# Redesigning a minibinder against limonene-1,2-epoxide hydrolase

The target is a bacterial limonene-1,2-epoxide hydrolase, an enzyme that opens the epoxide ring of limonene with water. The binder is a 72-residue helical minibinder. Every structure and every binding outcome described here comes from a computer model's prediction, not from an experiment, so whether any of these designs really binds is unknown.

Target sequence: MSRTPIEIAETFFAHWTADRMEDGLAMLADDVLYDNVPFPDIVGRDGVRQFHVDFGFGKNFRAEFRVVNIAVSGNVVLSERVDVFFHSSGGTITLPVMGTLTIENGMITVWRDYFDPTDFERQLSLIKR

Starting binder sequence: SNEEIREELRSLLYRLQNMDPDDEEELEEIKDELEEIAEESMDEMDFGQLYLFAYAMYIVKFRLKKIEERRQ

Predicted complex (target, then binder):
């Protein structure tokens, strides 16, 4: 049986939360649109991979995508989350996020997150370099 | 100053978000500005500023690469 859009989304978030970046990336379409809404779009799974590697995933950052509420409209999963980012120094960033995932043929074709970029940057600035 | 660097980086990201993504001349201009910021200020940036810098530089380089690939 094919997984529902919500099951796909929950698996996706679980992979990231378990620090299984490549498993999460494998759920993205090759030409996925990665839209961190306050910032310019990134197109393509390889671009998403490089962006997260450059951020520090697999080295000095990991995340927990903590779902608060989840719903579906057709093939689009909407989530209210609290994303927590852990830096290896012990610093943390807590970021409220509203996001959408578009699911087509069992793959994520759009990954769109709405959040406060100033708040994210401010919390990052408190982590000692 | 750190606040000047932050505002400059935010301005560059705003330009990237609102420009024609295939405007090679504008991309090269933004790249030059980013490189100047790095040369002058890299050691004094905090992680928030480094995040903004890395995001901007990534987008510029990604778009320039796509333009070059279409040319070849």
């Amino acid at each position: 049986m094919s997984r529902t859009p919500i099951e796909i989304a929950e698996t996706f978030f679980a992979h990231w939360t378990a620090d299984r970046m490549e498993d999460g990336l494998a759920m993205l379409a090759d030409d996925v649109l990665y839209d961190n809404v306050p910032f310019p779009d990134i197109v393509g799974r390889d671009g998403v991979r490089q962006f997260h590697v450059d951020f520090g995933f697999g080295k000095n950052f990991r995340a927990e995508f903590r779902v608060v509420n989840i719903a579906v409209s057709g093939n689009v999963v909407l989530s209210e989350r609290v994303d927590v980012f852990f830096h290896s120094s012990g610093g943390t960033i807590t970021l409220p996020v509203m996001g959408t995932l578009t699911i087509e043929n069992g793959m994520i074709t759009v990954w769109r997150d709405y959040f406060d970029p100033t708040d994210f940057e401010r919390q990052l600035s408190l982590i000692k370099r | 100053s750190n606040e000047e660097i932050r505002e400059e980086l935010r301005s560059l990201l705003y330009r990237l978000q609102n420009m024609d993504p295939d405007d090679e001349e504008e991309l090269e201009e933004i790249k030059d500005e980013l490189e100047e910021i790095a040369e002058e200020s890299m050691d004094e940036m905090d992680f928030g500023q480094l995040y903004l810098f890395a995001y901007a530089m990534y987008i510029v380089k990604f778009r320039l690469k796509k333009i070059e690939e279409r040319r070849q």

The starting design meets the target through helix 1, helix 3 and the loop just before helix 3. On helix 1, the binder's Arg6 and Arg10 form salt bridges with target Glu121, while Leu13 and Gln17 lie against target Phe39. Gln17 also hydrogen-bonds to the backbone of Val37. Helix 3 supplies most of the greasy surface: Phe47 covers target Leu124, Ile127 and Arg129, Tyr51 sits among Phe39, Phe55, Phe120 and Leu124, and Tyr55 and Tyr58 reach Ile42 and its neighbors. This target surface is therefore largely aromatic and aliphatic, with charges at Glu121 and Arg129.

## Step 1: Ala54Asn

Ala54 sits on helix 3 and has no lasting contact with the target. Ala54Asn is predicted to make binding stronger, and it becomes the current lead. Asn54 only brushes target Asp54, a charged neighbor that a polar side chain may suit better than Ala does. Elsewhere, the binder's Phe47 gains contact with His87 and Leu13 with Pro40, while Tyr58 loses its hydrogen bond to the backbone of Gly47.

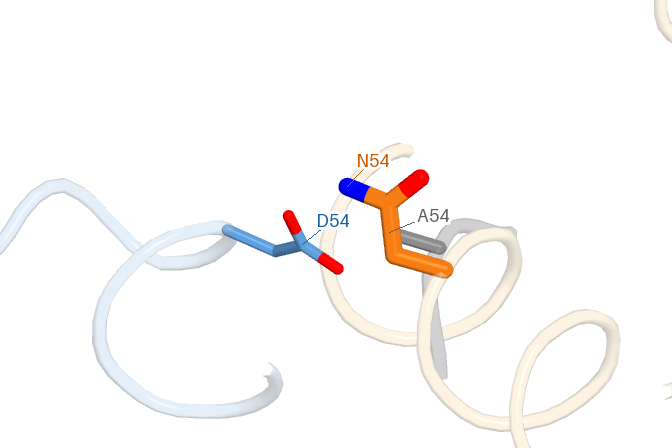
Ala54Asn beside target Asp54, with the old side chain in gray, the new one in orange and the target residue in blue. These views use one predicted model apiece and draw its polar contacts as dashes; only those that persist from model to model count as bonds in the text.

## Step 2: Arg10Gly and Leu16Tyr

Both mutations are on helix 1. Arg10 holds a salt bridge with target Glu121, and Leu16 lightly grazes Pro40. The Arg10Gly and Leu16Tyr variant looks, in the predictions, like a far worse binder than the current lead, which stays in place. The model cannot place either new residue reliably against the target. Gly has no side chain to answer the charge of Glu121, which may contribute, but the two changes are not separated.

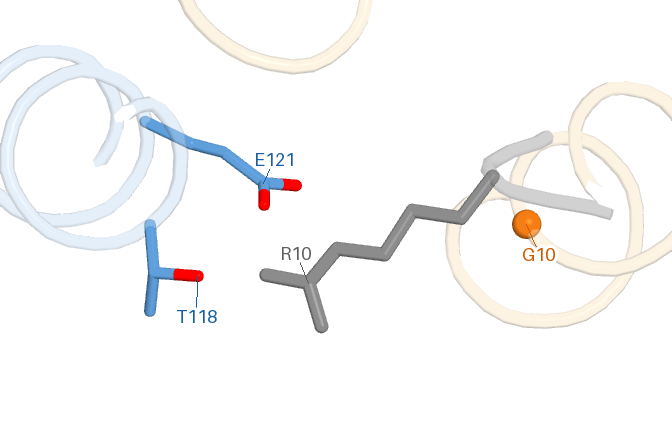
Close-up of Arg10Gly with target Thr118 and Glu121.

## Step 3: Leu50Glu and Tyr51Phe

These neighbors sit on helix 3. Leu50 rests on target Arg129, and Tyr51 fills the pocket formed by Phe39, Phe51, Phe55, Phe120 and Leu124. What the pair does to predicted binding is strengthen it, and both mutations carry forward. Glu50 now forms a salt bridge with Arg129, a pairing of opposite charges that may help. Phe51 keeps nearly all of Tyr51's contacts without the hydroxyl. The design loses Met42's backbone hydrogen bond to Arg129 and Tyr55's contacts with Asn36, and the step cannot say which mutation matters more.

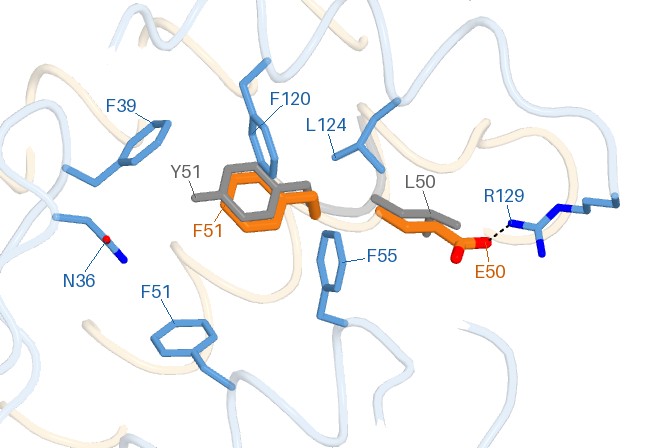
Close-up of Tyr51Phe and Leu50Glu with target Asn36, Phe39, Phe51, Phe55, Phe120, Leu124 and Arg129.

## Step 4: Asp46Asn and Tyr55Val

Asp46, in the loop, lies against target Ser125. Tyr55, on helix 3, touches Phe39, Pro40, Ile42 and Phe51 and hydrogen-bonds to the backbone of Pro40. Together, Asp46Asn and Tyr55Val are predicted to make binding much weaker, so the current lead is kept. Asn46 still meets Ser125, but Val55 keeps only Phe51. Val is probably too small to cover what Tyr covered, though the step does not isolate it.

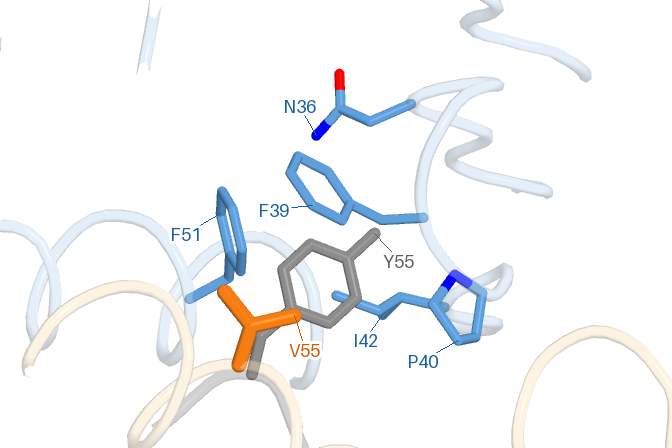
Close-up of Tyr55Val with target Asn36, Phe39, Pro40, Ile42 and Phe51.

## Step 5: Arg10Ser and Gln17Ala

Helix 1 changes at two places. Arg10 pairs with target Glu121, while Gln17 hydrogen-bonds to the backbone of Val37 and rests on Phe39 and Pro40. The Arg10Ser and Gln17Ala variant looks like a far worse predicted binder than the current lead, and it is dropped. Ser10 makes no lasting contact, and Ala17 retains only Pro40. The likely reason is that both short side chains give up polar links, but their shares are unknown.

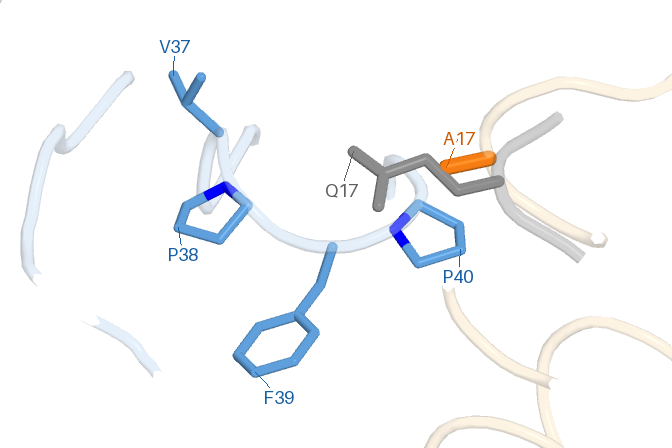
Close-up of Gln17Ala with target Val37, Pro38, Phe39 and Pro40.

## Step 6: Asp46Ser

This mutation returns to loop residue Asp46, which lies against target Ser125. What Asp46Ser does to predicted binding is weaken it, and the current lead stands. Ser46 actually gains a hydrogen bond to Ser125, Phe47 of the binder reaches Phe61, and Gly48's backbone bonds to Ser125. These contacts do not explain the loss.

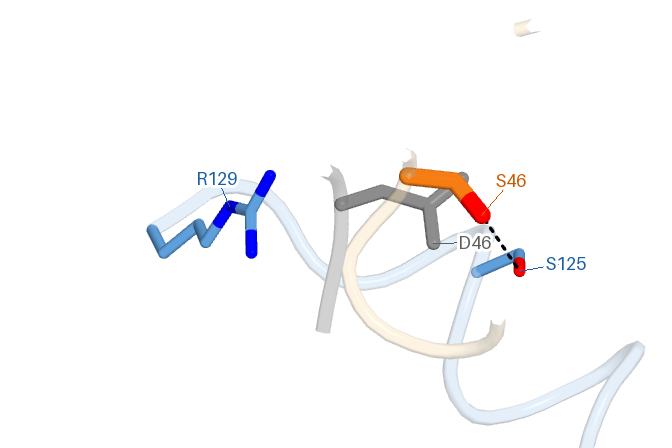
Close-up of Asp46Ser with target Ser125 and Arg129.

## Step 7: Arg6Phe, Gln17Ile, Glu50Lys and Leu52Phe

Four mutations arrive together. On helix 1, Arg6 pairs with target Glu121, and Gln17 bonds to the backbone of Val37. On helix 3, Glu50 pairs with Arg129, and Leu52 touches Phe39 and Glu121. The set is predicted to make binding weaker, and none of it is kept. Phe6 and Phe52 gain greasy contacts, but Lys50 has no lasting contact. Ile17 still covers Phe39 and Pro40 but has no polar group to replace Gln17's hydrogen bond, one possible cause among several.

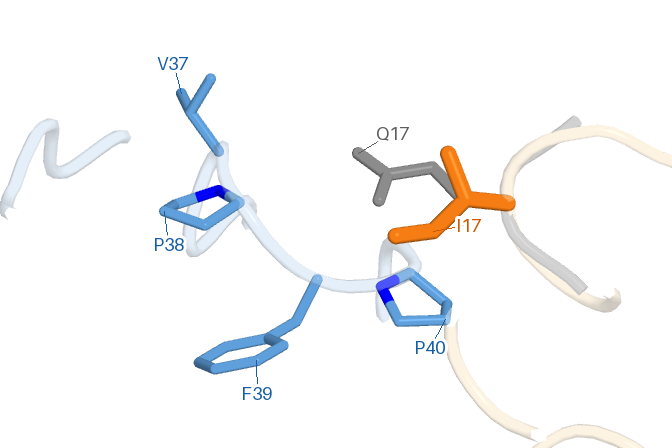
Close-up of Gln17Ile with target Val37, Pro38, Phe39 and Pro40.

## Step 8: Arg10Tyr and Glu50Met

Both starting residues hold salt bridges: Arg10 with target Glu121, and Glu50 with Arg129. The Arg10Tyr and Glu50Met variant looks like neither a better nor a worse predicted binder than the current lead, which is retained. Tyr10 hydrogen-bonds to Glu121 and lies against it, while Met50 only skims Arg129. Tyr's polar hydroxyl may preserve enough of the link to Glu121 to offset what is lost.

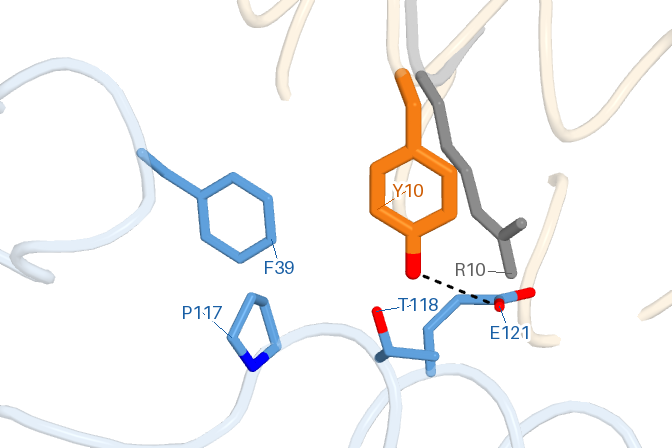
Close-up of Arg10Tyr with target Phe39, Pro117, Thr118 and Glu121.

## Step 9: Phe47Asp and Ile59Phe

On helix 3, Phe47 covers target His87, Leu124, Ile127 and Arg129, and Ile59 rests on Pro40. What Phe47Asp and Ile59Phe do together to predicted binding is weaken it greatly, so the current lead remains. Neither new residue has a trustworthy placement in the model. Asp47 would put a charge beside the greasy Leu124 and Ile127, a probable but not isolated problem.

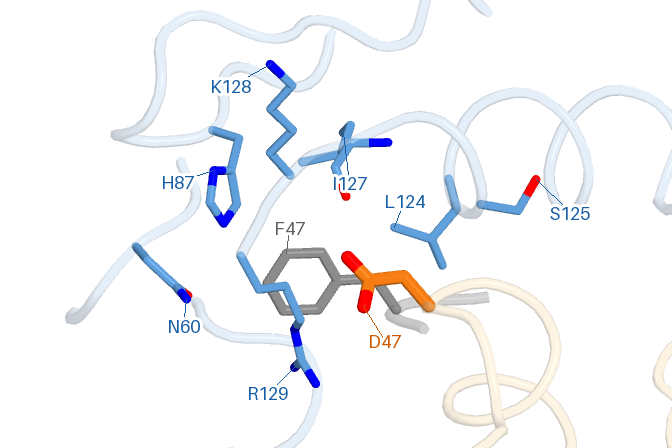
Close-up of Phe47Asp with target Asn60, His87, Leu124, Ser125, Ile127, Lys128 and Arg129.

## Step 10: Arg10Lys and Gln17Lys

Helix 1 changes again at Arg10, which pairs with target Glu121, and at Gln17, which bonds to the backbone of Val37 beside Phe39 and Pro40. Together, Arg10Lys and Gln17Lys are predicted to make binding stronger, and both join the current lead. Lys10 merely skirts Thr118 and Glu121. Lys17 keeps the hydrogen bond and adds contact with Pro38, perhaps because its side chain is longer. Credit cannot be divided between them.

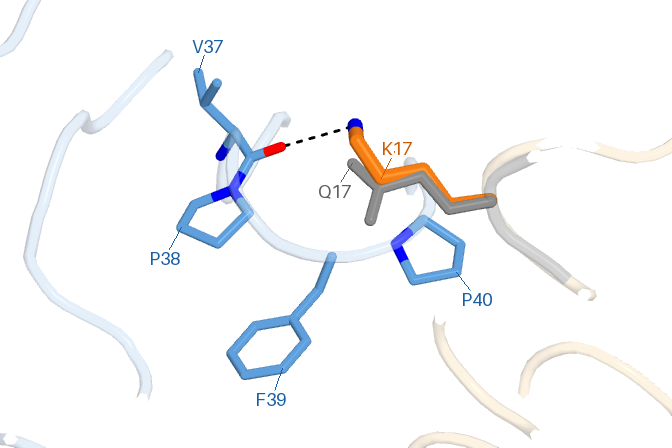
Close-up of Gln17Lys with target Val37, Pro38, Phe39 and Pro40.

## Step 11: Phe47Leu

Phe47 covers target His87, Leu124, Ile127 and Arg129. The Phe47Leu variant looks like a better predicted binder than the current lead and replaces it. Leu47 keeps Leu124, Ile127 and Arg129 but gives up His87. The smaller side chain remains greasy, as this patch seems to require, but the contacts do not show why it improves on Phe.

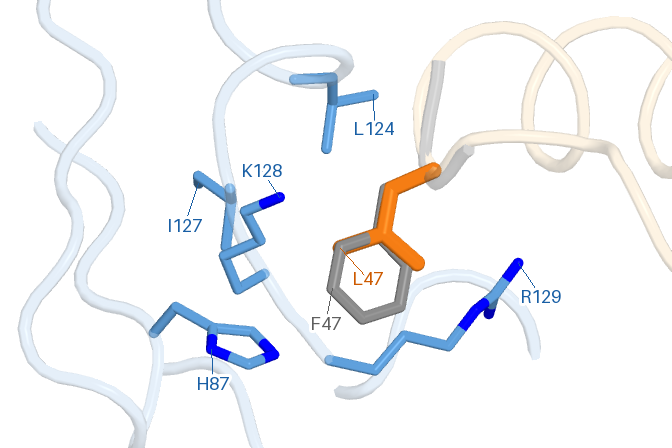
Close-up of Phe47Leu with target His87, Leu124, Ile127, Lys128 and Arg129.

## Step 12: Leu13Val

Leu13, on helix 1, lies against target Phe39 and Pro40. What Leu13Val does to predicted binding is leave it as is, and the current lead is unchanged. The shorter Val13 keeps Phe39 but loses Pro40, and the binder's Leu52 also leaves Phe39. Retaining a greasy side chain here may be enough.

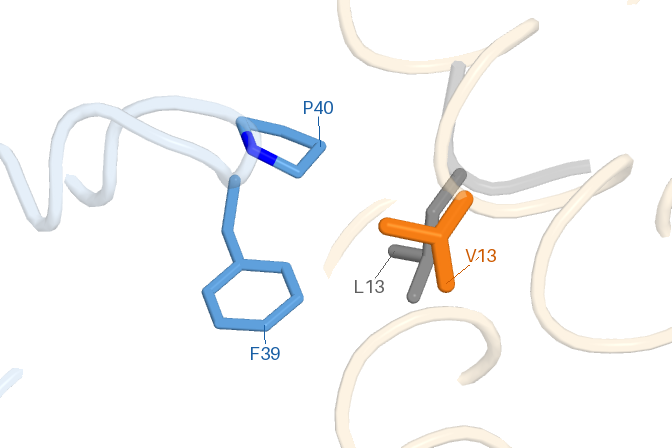
Close-up of Leu13Val with target Phe39 and Pro40.

## Step 13: Met45Phe, Glu50Gln, Leu52Ile and Phe62Ile

Met45's backbone hydrogen-bonds to target Arg129, and Glu50 pairs with the same residue. Leu52 touches Phe39 and Glu121, and Phe62 glances off Val43. Together, the four mutations are predicted to make binding no different, and they are not carried forward. Ile52 keeps Glu121, while the other three new residues lack lasting contacts. The contacts do not explain why these losses cost nothing overall.

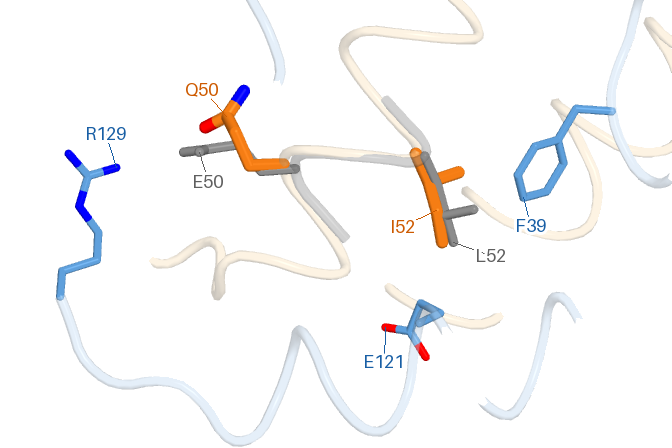
Close-up of Leu52Ile and Glu50Gln with target Phe39, Glu121 and Arg129.

## Step 14: Phe51Lys

The binder's Phe51 sits among target Phe39, Phe51, Phe55, Phe120 and Leu124. The Phe51Lys variant looks like a worse predicted binder than the current lead, which holds. Lys51 hydrogen-bonds to the backbone of Phe55 but touches only Phe55 and Leu124. A charged side chain is probably a poor match for this aromatic pocket. Tyr55 also loses Pro40 and Ile42, despite small gains elsewhere.

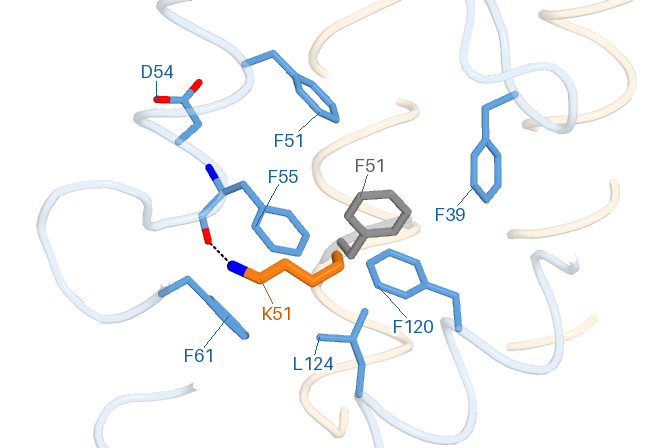
Close-up of Phe51Lys with target Phe39, Phe51, Asp54, Phe55, Phe61, Phe120 and Leu124.

## Step 15: Lys17His, Asp46Leu, Leu47Phe and Ile59Pro

Lys17 bonds to the backbone of target Val37. Asp46 lies against Ser125, near the like charge of Glu121. Leu47 covers Leu124, Ile127 and Arg129, and Ile59 rests on Pro40. What this set does to predicted binding is weaken it greatly, and the current lead survives intact. His17 loses the hydrogen bond, Leu46 keeps Ser125, Phe47 adds Phe61, and Pro59 has only fleeting contacts. Pro tends to disrupt a helix when placed well inside it, a likely but unproven contributor.

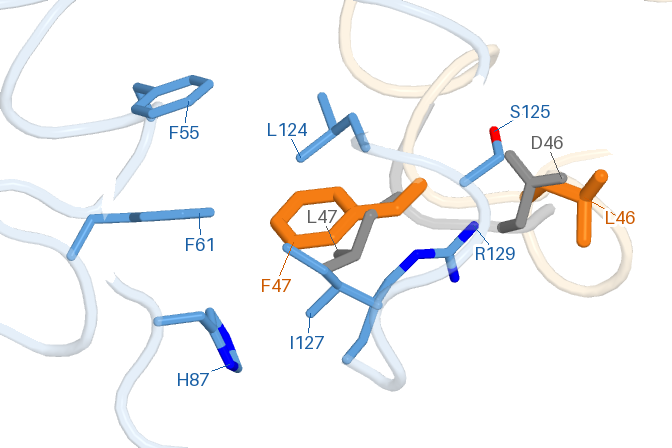
Close-up of Leu47Phe and Asp46Leu with target Phe55, Phe61, His87, Leu124, Ser125, Ile127 and Arg129.

## Step 16: Met45Phe, Gly48Pro, Tyr55Leu and Tyr58Leu

Met45's backbone bonds to target Arg129, and Gly48, near the start of helix 3, lightly meets Glu121, Leu124 and Ser125. Tyr55 touches Phe39, Pro40, Ile42 and Phe51 and bonds to Pro40's backbone; Tyr58 covers Ile42 and Gln50. Together, the four mutations are predicted to make binding stronger, and all are adopted. Phe45 keeps the backbone bond, Pro48 gains firm contact with Leu124 and Ser125, Leu55 holds Phe39 and Phe51, and Leu58 holds Gln50 and Phe51. More greasy contact may help, though no single mutation earns the credit. Lys10 now pairs with Glu121, while Arg6 lets go of it.

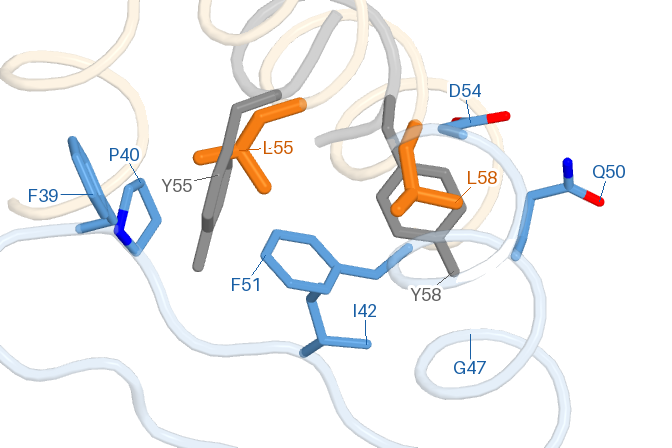
Close-up of Tyr55Leu and Tyr58Leu with target Phe39, Pro40, Ile42, Gly47, Gln50, Phe51 and Asp54.

## The final design

The design from step 16 is the overall best, and it is predicted to bind far better than the starting one.

Final binder sequence: SNEEIREELKSLLYRLKNMDPDDEEELEEIKDELEEIAEESMDEFDLPQEFLFNLAMLIVKFRLKKIEERRQ

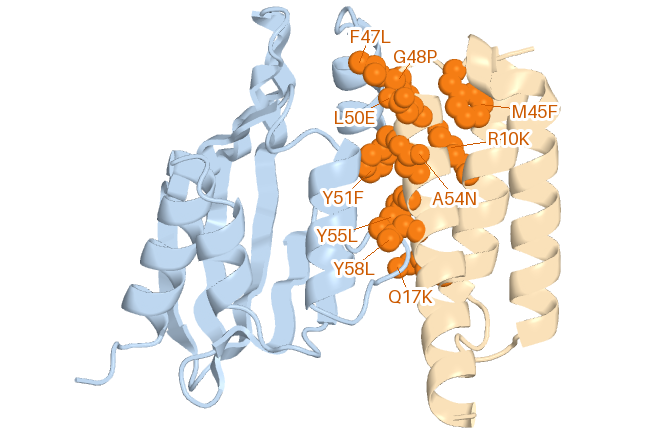
The whole final complex, with the target in pale blue, the binder in pale orange and the side chains that differ from the start as orange spheres.

## What this target wants from a binder

The predictions favor a greasy helix 3. Position 51 needs an aromatic side chain for the target's Phe39, Phe55, Phe120 and Leu124 pocket; Lys there, tested alone, is predicted to weaken binding. Position 47 favors Leu over Phe, and Asp appears in a much weaker pair. Positions 55 and 58 accept Leu within a successful set, whereas Val at 55 appears in a failing one. Ile59 is best left alone, since both sets that change it do far worse.

Around this core, polar groups matter. Position 10 favors a side chain that can reach Glu121, such as Lys or Arg, and Gly and Ser appear only in much weaker pairs. Position 17 favors Lys or Gln, which bond to Val37's backbone; the sets with Ala, Ile or His lose that bond and do worse. Glu50 can pair with Arg129, yet sets with Met or Gln there break even, so its value is uncertain. Asp46 is worth keeping, although its contacts do not say why. Above all, avoid charge in the aromatic pocket, side chains too short to reach their partners, and Pro deep inside helix 3.